# Tuning an antibody against a Bacillaceae FeS cluster biogenesis domain-containing protein

The target is an FeS cluster biogenesis domain-containing protein from Bacillaceae.

Target sequence: MKLEISQEAAQWYKEELELQANQSLRLFVRYGGVGGLQPGFSLAVKPEQPKEPLTQTSKEEITFYIEEEDSWYFDGHDLTVKYDASLDEPSFDYNETA

Starting antibody Fv, numbered sequentially along each chain: VH: EVQLVQSGGGLVKPGGSLRLSCAASGISISDYGMSWVRQAPGKGLEWVSVISVKGILLYADSVKGRFTISRDNSKNTLYLQMNSLRAEDTAVYYCARVYLNETGTSSMDYWGQGTLVTVSS VL: DIQMTQSPSSLSASVGDRVTITCRASQSIENYLNWYQQKPGKAPKLLIYAASSLQSGVPSRFSGSGSETEFTLTISSLHPDDFATYYCQQTFDANSLTFGQGTKVEIK

Modelled complex:
Amino acid sequence: MKLEISQEAAQWYKEELELQANQSLRLFVRYGGVGGLQPGFSLAVKPEQPKEPLTQTSKEEITFYIEEEDSWYFDGHDLTVKYDASLDEPSFDYNETA
Amino acid sequence: EVQLVQSGGGLVKPGGSLRLSCAASGISISDYGMSWVRQAPGKGLEWVSVISVKGILLYADSVKGRFTISRDNSKNTLYLQMNSLRAEDTAVYYCARVYLNETGTSSMDYWGQGTLVTVSS
Amino acid sequence: DIQMTQSPSSLSASVGDRVTITCRASQSIENYLNWYQQKPGKAPKLLIYAASSLQSGVPSRFSGSGSETEFTLTISSLHPDDFATYYCQQTFDANSLTFGQGTKVEIK
Repeated sequence: MKLEISQEAAQWYKEELELQANQSLRLFVRYGGVGGLQPGFSLAVKPEQPKEPLTQTSKEEITFYIEEEDSWYFDGHDLTVKYDASLDEPSFDYNETA
Repeated sequence: EVQLVQSGGGLVKPGGSLRLSCAASGISISDYGMSWVRQAPGKGLEWVSVISVKGILLYADSVKGRFTISRDNSKNTLYLQMNSLRAEDTAVYYCARVYLNETGTSSMDYWGQGTLVTVSS
Repeated sequence: DIQMTQSPSSLSASVGDRVTITCRASQSIENYLNWYQQKPGKAPKLLIYAASSLQSGVPSRFSGSGSETEFTLTISSLHPDDFATYYCQQTFDANSLTFGQGTKVEIK
């Protein structure tokens, strides 16, 4: 499972959440929301220190990561986090792992 | 009328096994998430496990590897297989429907009557 | 896990009293907060979902408020049927659907 994030999305999170350099942002699964990969679930983000990261990437001096306990959600997909300029917000693109 | 009718509880020695059943009527359990929640005597509620609509299985850390949630859609029945039981598993066990409401959050809106499991030597 | 802390642990009140129960989450859970009522020997009953939405069939004297980390269940005028234990629950973390420890409301 691969995690990618665009520079624009990373900058949006850094500014919106007022993150400092070398802080970590976890992508995690909530039971609810709309537009998620698994029916009834969706992704959310929170500042949190990694414990057992499945995958991580750094952009804008922020570490973005997914924990092993959330691996079930991705079910053979990779995640690309992009910026949607029309909505002025990040978007989550799920792509099957080749 | 939605009803969740539970069975399968009882007294068991440490290391033993039990299977709890939760038979539904008035809904099809294949259309919803379903959960087990337990309550030790005189204590609060503790989430145990959930099975999602798509069949994703999640467990509390305290029961992982020992308990298995499952369902049989042809019998409209939810199960909890409990293995390697310990004294701290002594509780009333409830099944519940997990409903995704109009605001996009989830809640447990129908509950079974509860069944007592006692783990004692 | 997200810790859910209720206060008070118990309270004594009279019929007609206004009762307020609080629930604090150890991190933001947005509005993924449910309130349940449980009477002795009975299953829990859903009262409030999404922090502030009243479940169908629940009396309007029950209300919920709050978001993020601090939530409140209010009973505007206590009825004899309202003496029970109340639990909050978060469903924000799909891996751990934790409950608060409960608040027992007793007759004074």

All structures and effects on binding described here are computed, not measured, and may be mistaken.

## Step 1: Heavy-chain 50 and light-chain 94

Heavy-chain V50->W with light-chain A94->W ranks far lower than the starting design, our first baseline. Both original residues touch target Y31. A94 also hydrogen-bonds to target V29, backbone to backbone, and nestles among R30, F41 and W72. The variant cannot be placed reliably on the target. Crowding is plausible, though either tryptophan could be responsible.

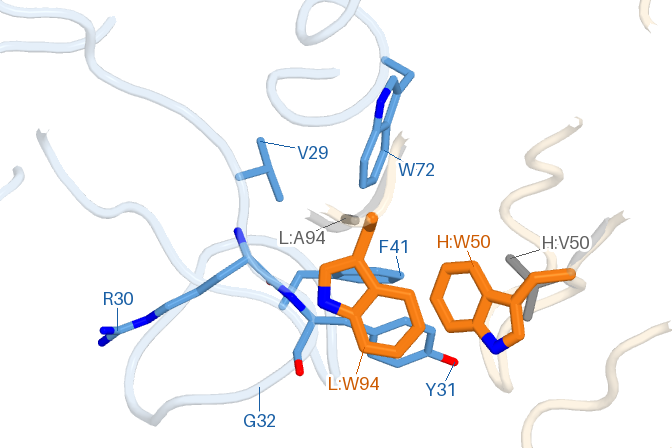
Light-chain A94->W and heavy-chain V50->W laid onto the earlier pose, with old side chains gray, new ones orange, and target V29, R30, Y31, G32, F41 and W72 blue. Throughout, dashed lines are the polar contacts of just the one model drawn; the description keeps to bonds found in a majority of the models.

## Step 2: Heavy-chain 33 and light-chain 93

Pairing heavy-chain G33->T with light-chain D93->W is predicted to be very harmful. The glycine only grazes target Y31, while the aspartate sits near the like charge of target E69. Removing that charge might seem attractive, but this pair yields no dependable pose, and the two effects cannot be separated.

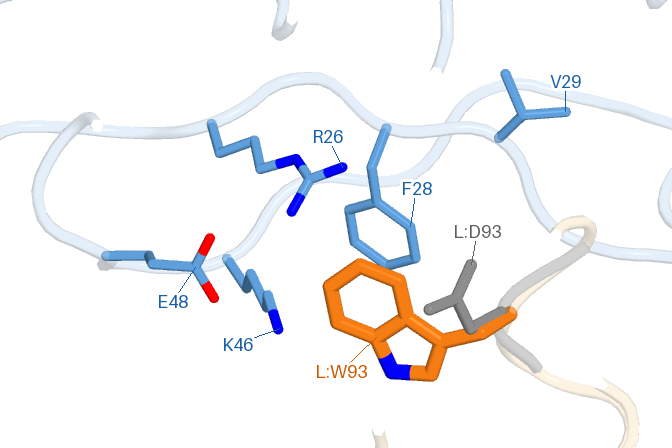
Light-chain D93->W with target R26, F28, V29, K46 and E48.

## Step 3: Heavy-chain 52 and 58

Heavy-chain S52->K plus L58->Q comes out far behind in the prediction. The lysine keeps serine's contact with target F41 and reaches Y31. The glutamine trades leucine's packing against target W72 for a hydrogen bond to the E69 backbone.

Light-chain F92 gains a backbone bond to target Y31, but heavy-chain V50 and S106 lose, respectively, their packing and hydrogen bond with it, and heavy-chain I56 leaves target Q38. The new polar contacts apparently cannot repay these losses.

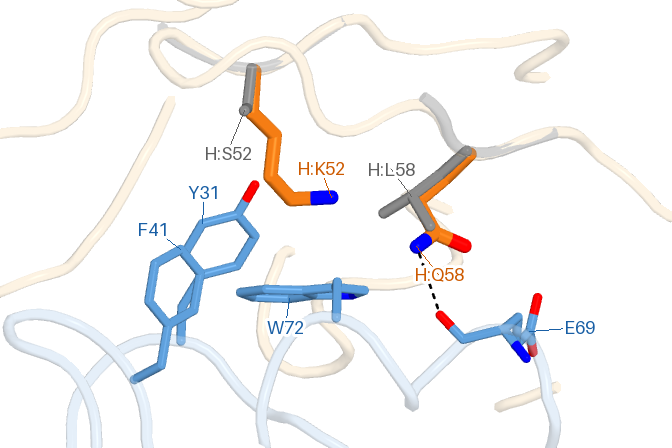
Heavy-chain S52->K and L58->Q with target Y31, F41, E69 and W72, the old binder laid onto the new pose.

## Step 4: Heavy-chain 56

Heavy-chain I56->W ranks far lower, and its placement becomes uncertain. Isoleucine rests against target Q38 and W72, in a space that may be too tight for a rigid double ring.

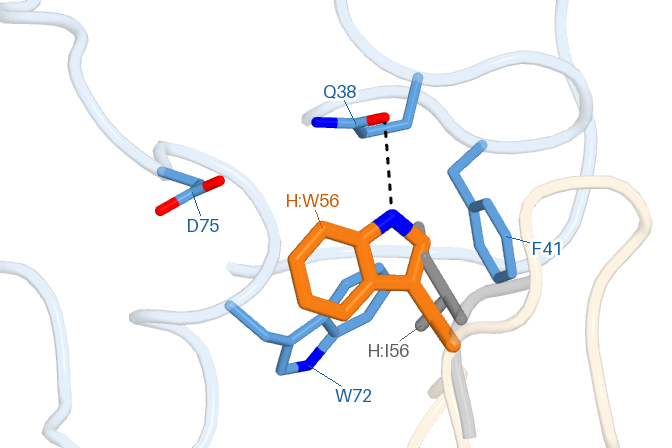
Heavy-chain I56->W with target Q38, F41, W72 and D75.

## Step 5: Heavy-chain 58

The mutation heavy-chain L58->N is predicted to be very harmful, leaving no trustworthy pose. Leucine offers a nonpolar surface to the ring of target W72. Asparagine, like the glutamine in step 3, puts a polar amide there, which suggests that hydrophobic packing matters at this spot.

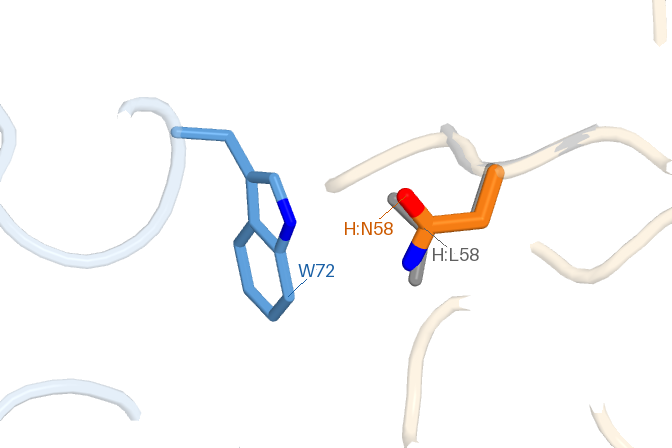
Heavy-chain L58->N laid onto the earlier pose, beside target W72.

## Step 6: Light-chain 32

With light-chain Y32->W, the design ranks higher and becomes the baseline. Tyrosine hydrogen-bonds to target R30 and the G33 backbone, and lies against R30, Y31 and G32. Tryptophan gives up the bonds but keeps the packing, while heavy-chain V53 and I56 gain contact with target P39 and F41, respectively. A broader ring may cover the arginine and the exposed backbone of the neighboring glycine more effectively.

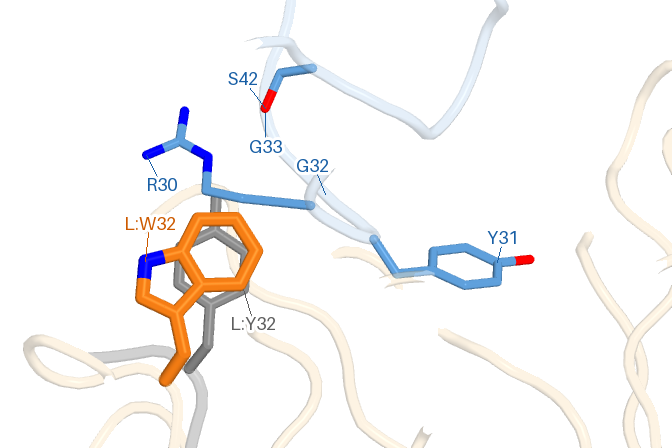
Light-chain Y32->W with target R30, Y31, G32, G33 and S42.

## Step 7: Heavy-chain 51

Heavy-chain I51->M is predicted to be harmless but no help, so isoleucine stays. Both residues merely brush target Y31, leaving little for this hydrophobic swap to change.

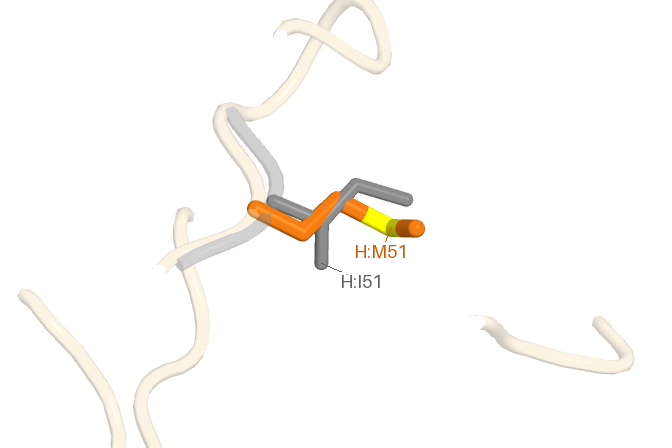
Heavy-chain I51->M, with no target residue close enough to draw.

## Step 8: Heavy-chain 29

Heavy-chain I29->V ranks about level with the baseline and is not adopted. Neither side chain holds a steady contact with the target. Elsewhere, heavy-chain L100 picks up target G32 while heavy-chain V53 lets go of target P39.

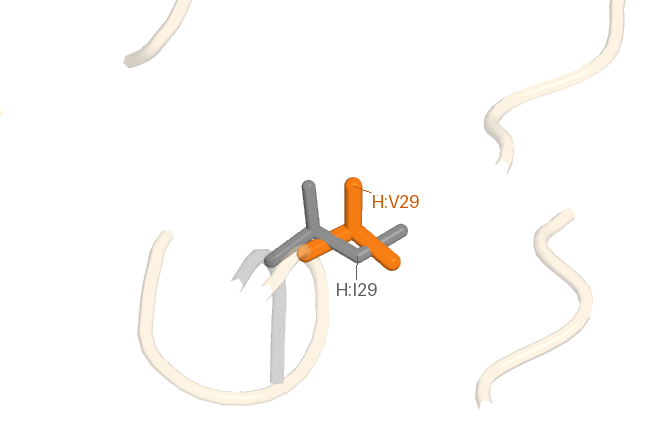
Heavy-chain I29->V, with no target residue near enough to show.

## Step 9: Heavy-chain 29 and light-chain 92

Combining heavy-chain I29->V with light-chain F92->Y comes out ahead in the prediction, and both enter the baseline. The valine still stays clear of the target and was neutral alone, so the tyrosine is the likelier cause. Like phenylalanine, it sits against target F28 and R30. Its hydroxyl gains no evident bond, and light-chain N95 loses one to the backbone of target E69, so the contacts do not explain the improvement.

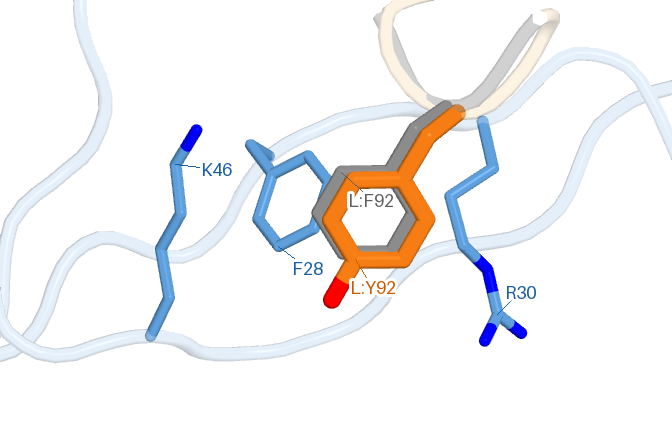
Light-chain F92->Y with target F28, R30 and K46.

## Step 10: Heavy-chain 56

Heavy-chain I56->R falls far behind in the prediction, with no reliable pose. A long, charged side chain replaces the isoleucine against target Q38 and W72. Together with step 4, this suggests a need for a compact hydrophobic residue.

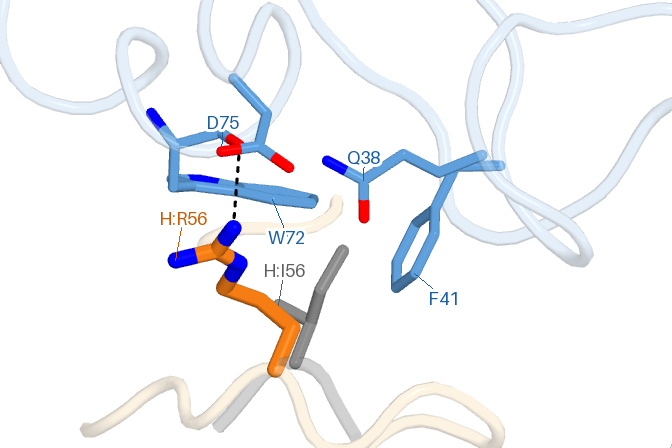
Heavy-chain I56->R with target Q38, F41, W72 and D75.

## Step 11: Heavy-chain 54

Heavy-chain K54->G is predicted to be helpful and joins the baseline. Lysine leans on target P39, whereas glycine hardly reaches it. Less contact does not itself explain a gain, but glycine may ease the turn of CDR-H2 or avoid the cost of confining a flexible, charged side chain.

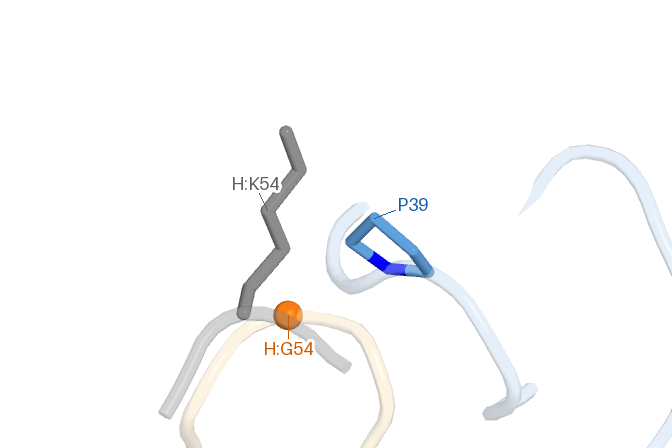
Heavy-chain K54->G beside target P39.

## Step 12: Heavy-chain 100 and light-chain 91

Together, heavy-chain L100->Q and light-chain T91->W rank lower. Glutamine exchanges leucine's packing on target G32 and G40 for a hydrogen bond to the G40 backbone. Tryptophan presses against target Y31, but threonine's backbone bond to that residue disappears, as does the contact from light-chain L97. Light-chain E30 gains a salt bridge to target R30, apparently too little compensation. Either mutation could account for the drop.

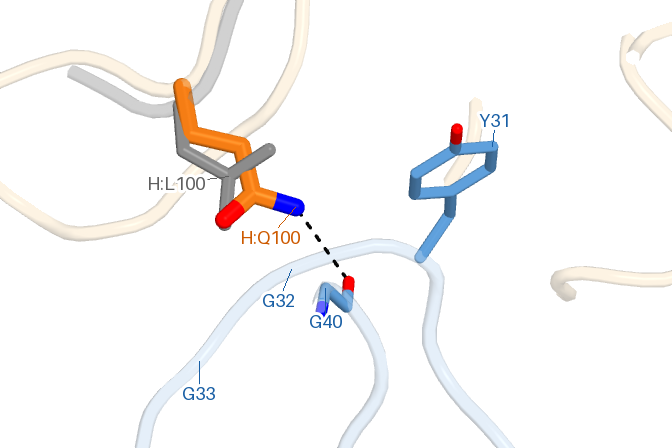
Heavy-chain L100->Q with target Y31, G32, G33 and G40.

## Step 13: Light-chain 32

The reversion light-chain W32->Y comes out behind in the prediction, so tryptophan stays. Tyrosine restores a hydrogen bond to target R30, and light-chain E30 forms a salt bridge with that same arginine. However, the ring no longer packs against target Y31, and heavy-chain L100 loses target G40. As in step 6, broad aromatic coverage seems to outweigh extra polar bonds.

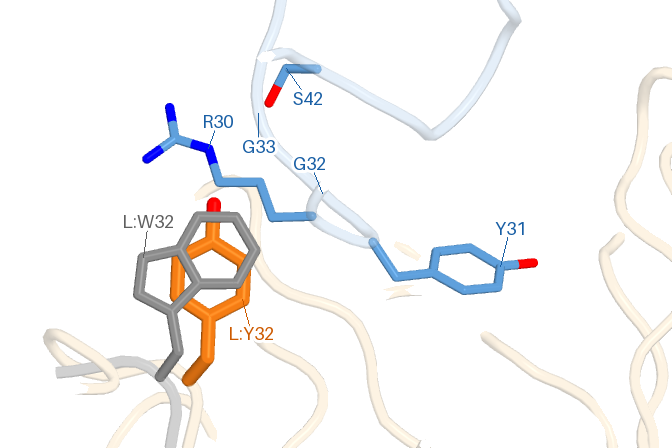
Light-chain W32->Y with target R30, Y31, G32, G33 and S42.

## Step 14: Heavy-chain 104 and light-chain 27

Heavy-chain G104->T with light-chain Q27->E ranks about the same, and neither is kept. Threonine preserves the backbone bond to target G33 and adds packing on G33 and V34. Glutamate turns a hydrogen bond with target K46 into a salt bridge, but lies near the like-charged target E48. Heavy-chain L100 also slips off target G40, so gains and losses may cancel.

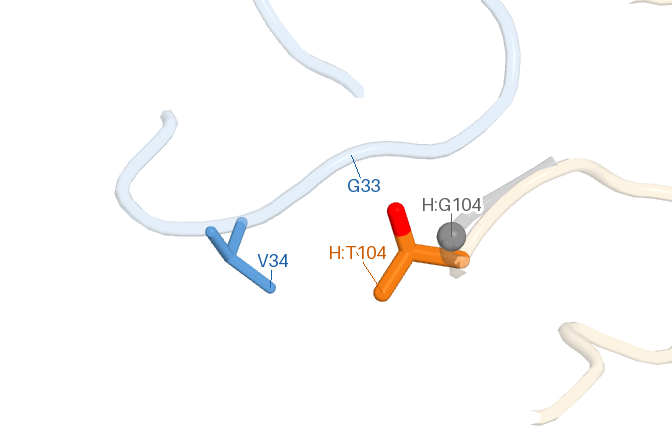
Heavy-chain G104->T with target G33 and V34.

## Step 15: Light-chain 94

On its own, light-chain A94->Y is predicted to be very harmful, and no convincing pose emerges. Alanine is enclosed by target V29, R30, Y31, F41 and W72, with its backbone bonded to V29. A ring probably cannot fit without prying this apart, consistent with the tryptophan in step 1.

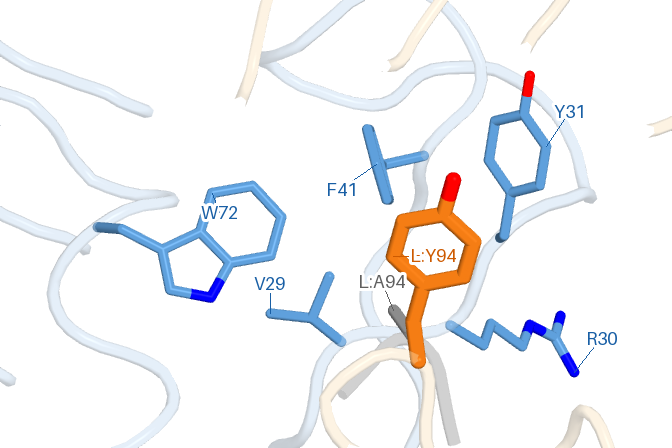
Light-chain A94->Y with target V29, R30, Y31, F41 and W72.

## Step 16: Heavy-chain 52

Heavy-chain S52->L ranks far lower and leaves the binding pose unresolved. Serine sits against target F41. Leucine would ordinarily suit an aromatic neighbor, but both it and the lysine of step 3 are larger than serine, which points to limited room.

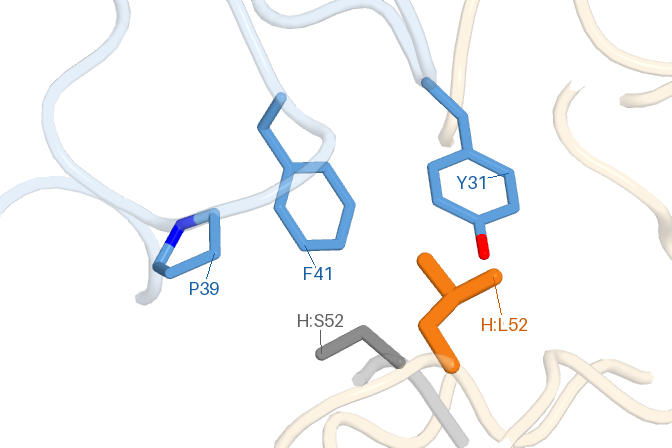
Heavy-chain S52->L with target Y31, P39 and F41.

## What the predictions favor

The best design carries heavy-chain I29->V and K54->G with light-chain Y32->W and F92->Y. It ranks far higher than the start, and its interface is predicted with confidence.

Final sequence: VH: EVQLVQSGGGLVKPGGSLRLSCAASGISVSDYGMSWVRQAPGKGLEWVSVISVGGILLYADSVKGRFTISRDNSKNTLYLQMNSLRAEDTAVYYCARVYLNETGTSSMDYWGQGTLVTVSS VL: DIQMTQSPSSLSASVGDRVTITCRASQSIENWLNWYQQKPGKAPKLLIYAASSLQSGVPSRFSGSGSETEFTLTISSLHPDDFATYYCQQTYDANSLTFGQGTKVEIK

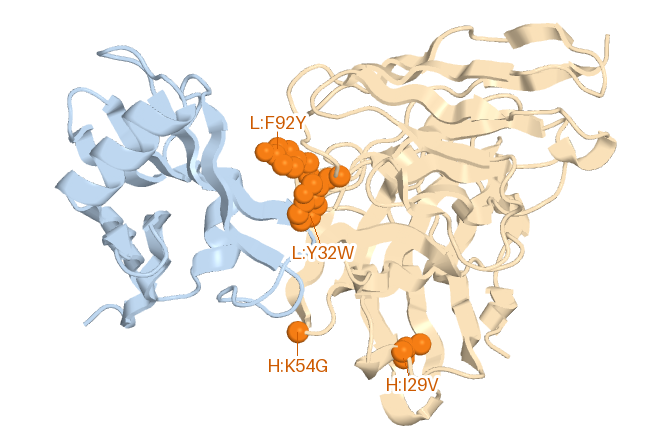
The final complex, with the target pale blue, the antibody pale orange and the mutated side chains as orange spheres.

The modelled interface centers on target V29 through G33. Light-chain A94 and T91 and heavy-chain G104 and S106 hydrogen-bond to this stretch of backbone, while heavy-chain V50 and V98 and light-chain L97 surround target Y31. At the edge, light-chain N95 bonds to target D70 and W72, and light-chain Q27 to target K46.

Around target R30, the predictions favor aromatic side chains: tryptophan at light-chain 32 and probably tyrosine at light-chain 92. Against target F41 and W72, they favor the medium-sized hydrophobic residues I56 and L58 of the heavy chain. Small residues do best at light-chain 94 and heavy-chain 52, and glycine is preferred to lysine at heavy-chain 54, beside target P39.

They disfavor added bulk at light-chain 94 or heavy-chain 52 and 56, and polar replacements against target W72. On this target, a new hydrogen bond or salt bridge is not predicted to pay off when it costs close packing.